The target is a CoA-binding domain-containing protein from Pseudomonadota.

Target sequence: MTDQTSNKDLTAILTTNRRIALVGASAKPDRPSYGVMKFLLNHGYEVIPVNPTLAGTEIHGRRVVATLAEAAPFDMLDLFRRPTEVLAPVREAIQLGAKTIWMQLGVINEDAAHEAENAGLTVIMNRCPAIEIPRLHISGPTP

Starting nanobody, numbered sequentially along the chain: QVQLQESGGGLVQAGGSLRLSCAASGNISSNDLMGWYRQAPGKEREFVAAITGDGLTAYADSVKGRFTISRDNAKNTVYLQMNSLKPEDTAVYYCASNYYIYWGQGTQVTVSS

Every structure and binding outcome described here comes from computation, and none has been measured.

## Variant 1: Y100L

The binder's Y100, in CDR3, rests against target F39 and A130 and hydrogen-bonds to the A130 backbone. Substituting leucine gives a variant predicted to be a far worse binder than its parent, the starting design.

The model cannot place this variant on the target with confidence. Leucine is hydrophobic but has neither a ring nor a hydrogen-bonding group, so it probably cannot fill tyrosine's role. The parent is retained.

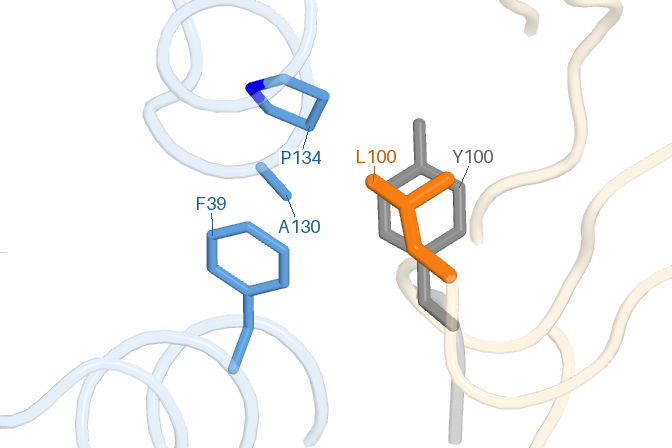
Y100L beside target F39, A130 and P134, with the old side chain in gray, the new one in orange and target residues in blue. Each close-up shows one of several predicted models, with close polar atoms joined by dashes; the description keeps to bonds found in a majority of the models.

## Variant 2: N98T

N98, also in the binder's CDR3, only grazes target P29. The sequence containing N98T is predicted to bind more loosely than the parent.

T98 makes no consistent contact, and the binder shifts. Its N31 now meets target D30, its R45 backbone hydrogen-bonds to target H137, and its F47 trades target P134 for I131. The bond from Y100 to the A130 backbone is lost. Asparagine may help shape the loop, which would explain why so peripheral a residue matters. The substitution is dropped.

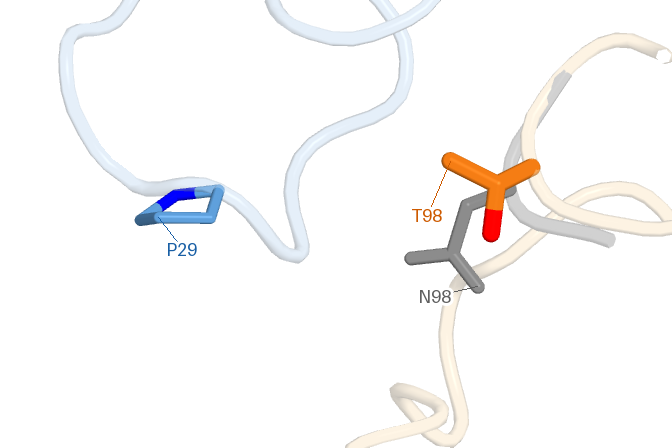
N98T shown with target P29.

## Variant 3: L33V

The binder's L33, in CDR1, lies against A130 and I131 on a target helix. When L33V is applied, binding is expected to weaken.

No reliable binding arrangement emerges. Valine is shorter and branches closer to the backbone, so it may fail to reach this hydrophobic patch. L33 stays.

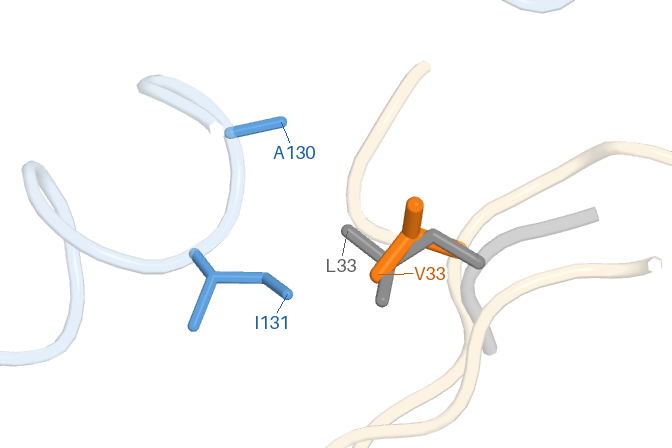
L33V shown with target A130 and I131.

## Variant 4: Y100K

This substitution puts lysine in place of the binder tyrosine that contacts target F39 and A130 and bonds to the A130 backbone. Were the binder to take on Y100K, the predicted result would be a large loss of binding.

The placement on the target is again uncertain. Lysine can donate hydrogen bonds, but a flexible, charged chain is probably a poor replacement for a flat ring on this nonpolar surface. The parent is unchanged.

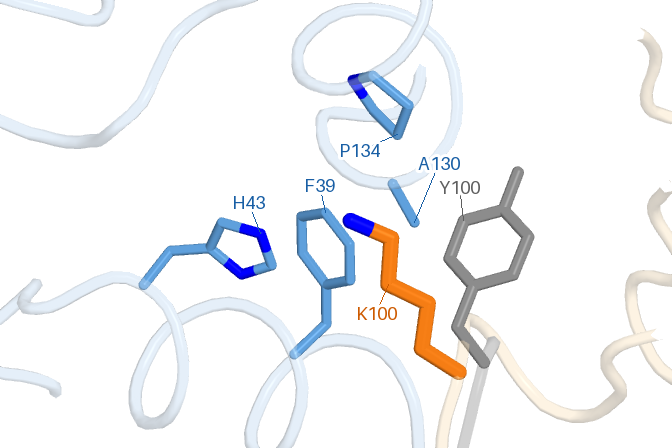
Y100K laid onto the parent's pose, with target F39, H43, A130 and P134.

## Variant 5: Y99T

The binder's Y99, in CDR3, covers target P32, G35, V36 and C128. The Y99T variant's predicted affinity stays about level with the parent's.

T99 contacts target G35 and F39 in a shifted pose. Binder F47 leaves target P134 and joins binder A50 against target I131, while Y100 loses its bond to A130. The new packing may offset these losses, so the result does not show that the ring is idle in the original pose. With no clear gain, Y99 is kept.

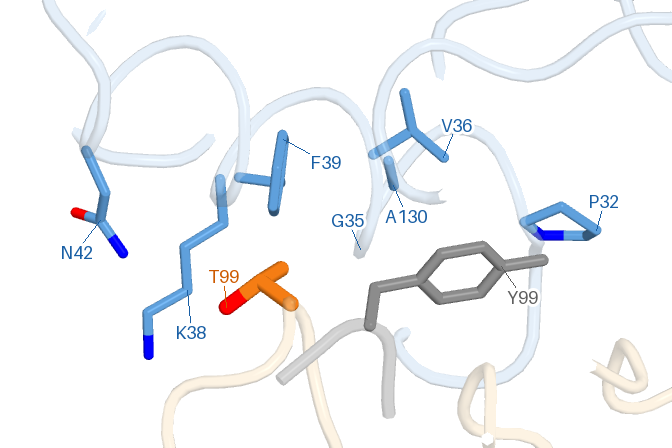
Y99T shown with target P32, G35, V36, K38, F39, N42 and A130.

## Variant 6: I101L

I101, in the binder's CDR3, sits against target G35 and K38. If I101L is introduced, the computed verdict is a large improvement in binding.

L101 keeps the K38 contact and exchanges G35 for target Y34. The two side chains are the same size, which points to shape as the cause. Leucine branches farther from the backbone, and this probably lets its tip settle between the Y34 ring and the aliphatic part of K38. This variant becomes the parent.

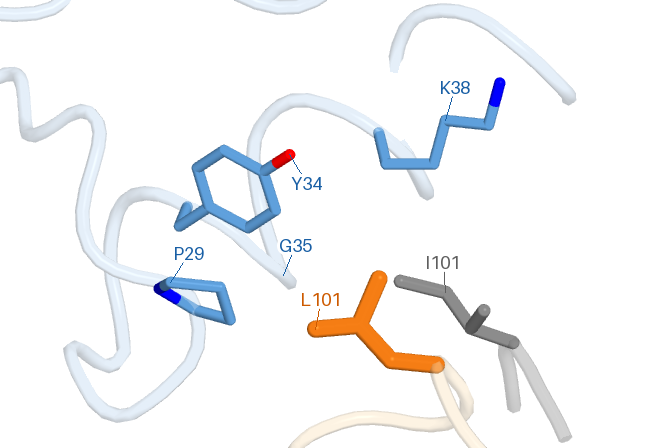
I101L shown with target P29, Y34, G35 and K38.

## Variant 7: T52S

The binder's T52, in CDR2, makes only glancing contact with target L105 and I131. The T52S variant is predicted to be about as good a binder as the parent.

S52 brushes the same residues. Serine keeps the hydroxyl and gives up a methyl group, which seems to contribute little in this parent. The substitution is not adopted.

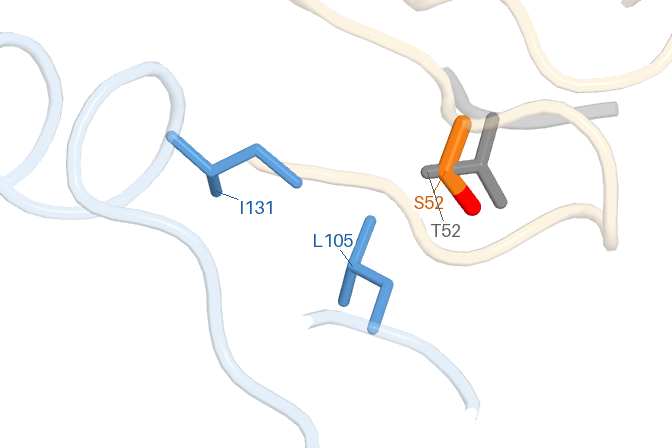
T52S shown with target L105 and I131.

## Variant 8: Y100M

In the current parent, binder Y100 contacts target P134 as well as F39 and A130, and still bonds to the A130 backbone. The sequence containing Y100M is predicted to bind far more loosely.

M100 retains only the P134 contact. Binder Y99 picks up target A130, but binder A58 loses target R135. Together with leucine and lysine, methionine suggests that length and hydrophobicity cannot stand in for a ring here. Y100 stays.

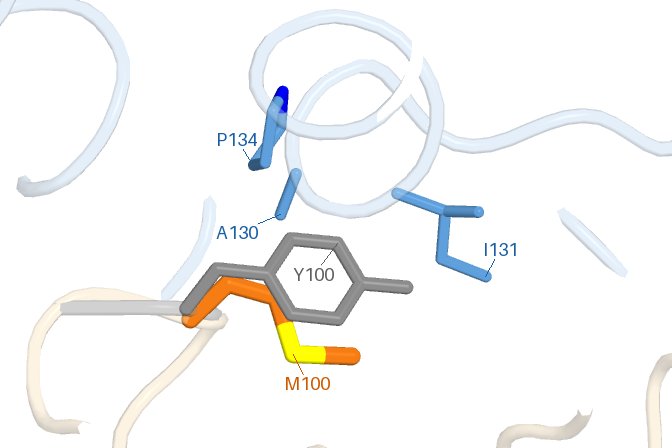
Y100M with the parent laid onto the variant's pose, showing target A130, I131 and P134.

## Variant 9: S29G

In this parent, the binder's S29, in CDR1, lies just within reach of target D30. When S29G is applied, binding is expected to strengthen.

G29 is no more engaged than the serine was, but nearby binder N27 gains a hydrogen bond to D30. Glycine allows backbone angles that other residues disfavor, and it may let the loop turn N27 toward the carboxylate. S29G is carried forward alongside I101L.

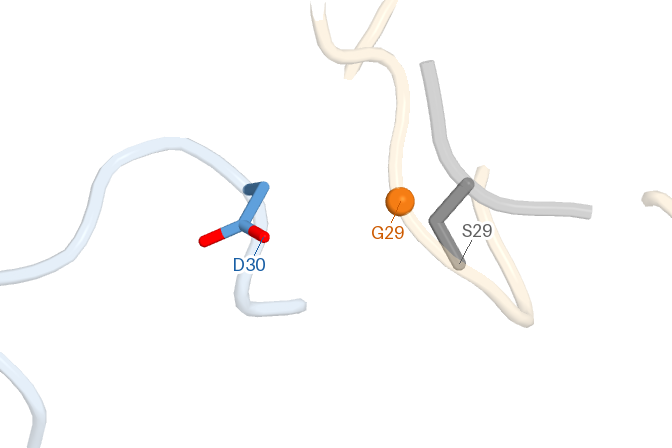
S29G shown with target D30.

## Variant 10: T52S with G29 in place

Binder T52 still skims target L105 and I131 in the new parent. Were this binder to take on T52S, the predicted result would be a loss of binding.

S52 now grazes only L105, and binder Y100 loses target P134. The threonine methyl may help steady the binder near I131, although the contacts do not make clear why that matters here and not in the earlier parent. A neutral result evidently need not transfer between backgrounds. T52 is retained.

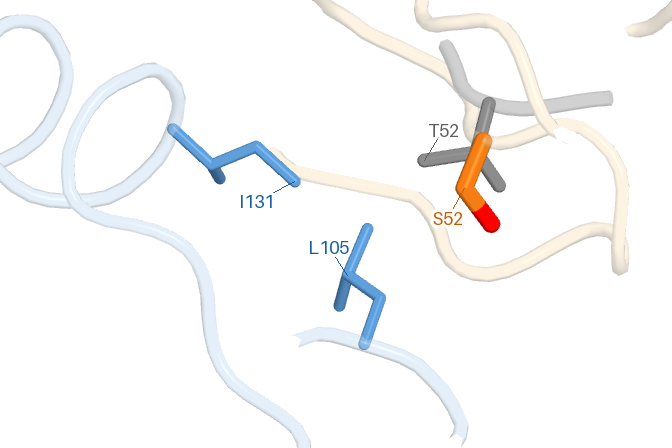
T52S in the G29 background, shown with target L105 and I131.

## Variant 11: L33T

Threonine replaces the binder leucine that lies on target A130 and I131. The L33T variant's predicted affinity sinks far below the parent's.

The model finds no dependable docking position. Threonine shares valine's short, branched shape and adds a hydroxyl, so it probably combines poor reach with unwelcome polarity. The two were tried in different parents, which limits a direct comparison. L33 is kept.

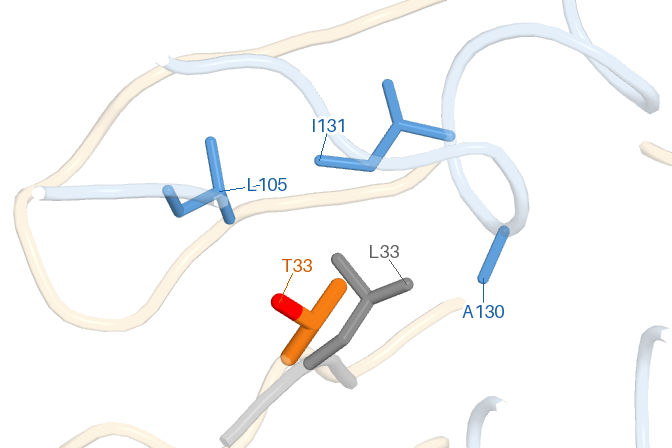
L33T laid onto the parent's pose, with target L105, A130 and I131.

## Variant 12: Y100F

Phenylalanine removes just the hydroxyl from binder Y100, which contacts target F39, A130 and P134 and bonds to the A130 backbone. If Y100F is introduced, the computed verdict is impaired binding.

F100 holds on to F39 but loses A130, P134 and the hydrogen bond. Binder L101 also gives up a contact it has in the parent with target P29. The setback is smaller than with the nonaromatic substitutions, suggesting that the ring and the hydrogen-bond donor each contribute. The parent stands.

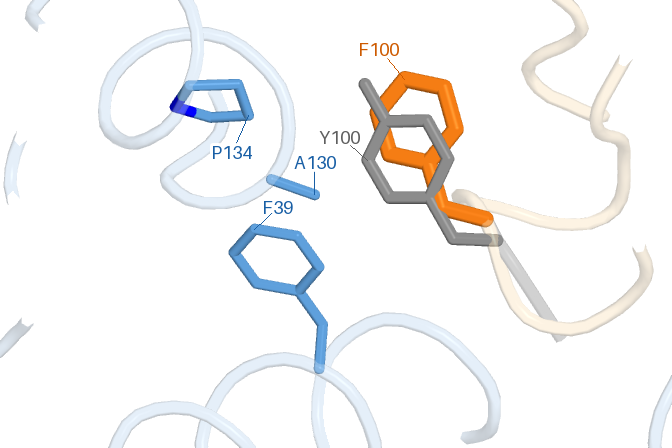
Y100F shown with target F39, A130 and P134.

## Variant 13: Y100W

Tryptophan brings a larger ring system to binder position 100, where tyrosine touches target F39, A130 and P134 and bonds to the A130 backbone. The Y100W variant is predicted to be a better binder than the parent.

W100 keeps F39, A130 and the hydrogen bond, presumably through its indole NH. It does not keep P134, and binder L33 and A58 lose target A130 and R135, respectively. The contacts alone therefore do not explain the gain, though the broader ring may fit more snugly. Of the residues tried here, only tyrosine and tryptophan combine a ring with a donor, and they fare best. Y100W joins the parent.

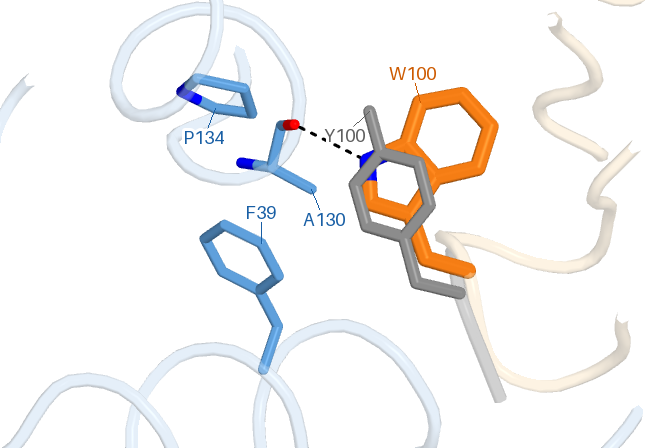
Y100W shown with target F39, A130 and P134.

## Variant 14: N27R

The binder's N27, in CDR1, rests against target D30 and hydrogen-bonds to it. The sequence containing N27R is predicted to bind with about the same tightness as the parent.

R27 keeps the contact and forms a salt bridge with D30. On an exposed loop, the cost of ordering arginine and displacing water may cancel the benefit of pairing charges. N27 stays.

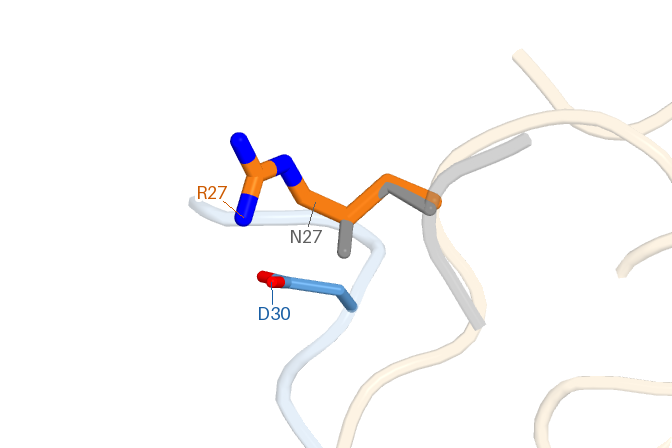
N27R shown with target D30.

## Variant 15: Y102W

Y102, at the end of the binder's CDR3, has only marginal contact with target P29. When Y102W is applied, binding is expected to remain essentially unchanged.

W102 is just as marginal against P29. The position probably lies too far toward the rim for a larger ring to find more surface. The substitution is not carried forward.

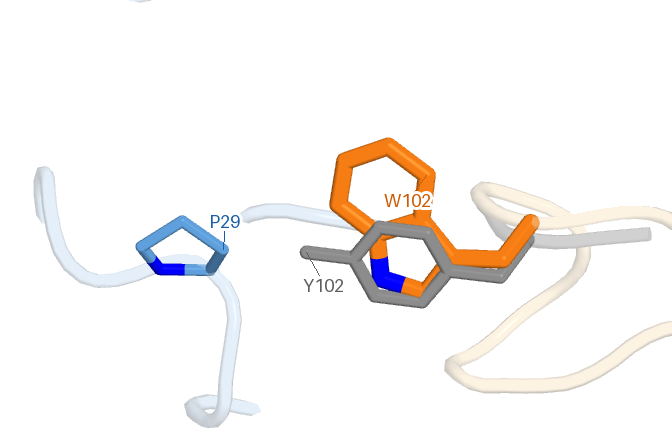
Y102W shown with target P29.

## Variant 16: Y99F

Binder Y99 now spans target P32, G35, V36, C128 and A130. Were the binder to take on Y99F, the predicted result would be no appreciable change in binding.

F99 preserves all those contacts and adds target L105. The hydroxyl appears dispensable on this largely nonpolar patch, and the earlier threonine result shows that the position can tolerate even loss of the ring, albeit with a shifted pose. Y99 is retained.

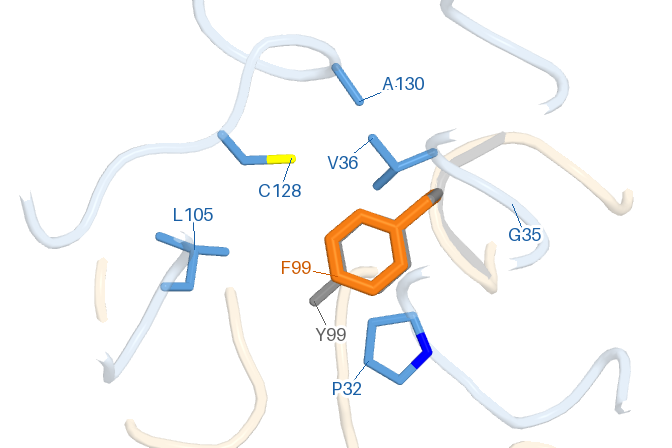
Y99F shown with target P32, G35, V36, L105, C128 and A130.

## The resulting design

The best design carries S29G, Y100W and I101L. It is predicted to bind far better than the starting nanobody, and its interface is modelled with confidence.

Final sequence: QVQLQESGGGLVQAGGSLRLSCAASGNIGSNDLMGWYRQAPGKEREFVAAITGDGLTAYADSVKGRFTISRDNAKNTVYLQMNSLKPEDTAVYYCASNYWLYWGQGTQVTVSS

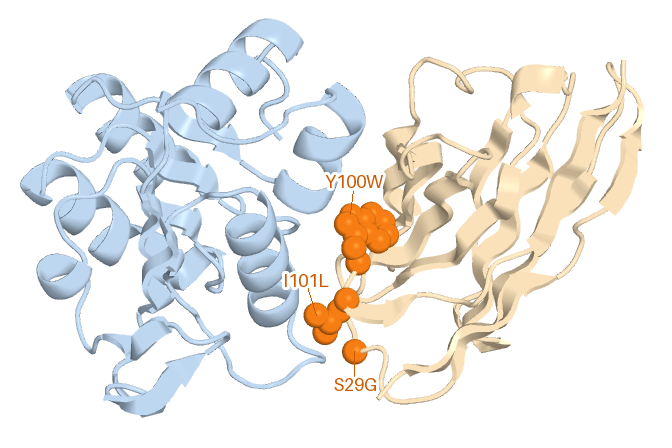
The whole final complex, with the target in pale blue, the binder in pale orange and the side chains that differ from the start as orange spheres.

## What the target wants

The predictions favor a mostly hydrophobic interface in which CDR3 lies across the target's helical segments P32 to F39 and A130 to R135. Binder position 100 is especially demanding. It calls for an aromatic side chain that meets target F39 and can donate a hydrogen bond to the A130 backbone, with tryptophan ahead of tyrosine. At binder position 101, leucine is preferred to isoleucine and reaches target P29, Y34 and K38. Binder position 99 covers the patch around target G35 and V36 equally well with tyrosine or phenylalanine.

Outside CDR3, the models favor leucine at binder position 33, against target I131, and glycine at 29. Either asparagine or arginine at 27 can engage target D30. The binder's framework residues Y37 and F47 contact target P134, and F47 also meets R135, but neither has been varied.

The predictions argue against nonaromatic residues or loss of the donor at binder position 100, and against short, branched side chains at 33. N98 and T52 are best left in place despite their slight contacts. Extra bulk at 102 and a positive charge at 27 bring no predicted advantage.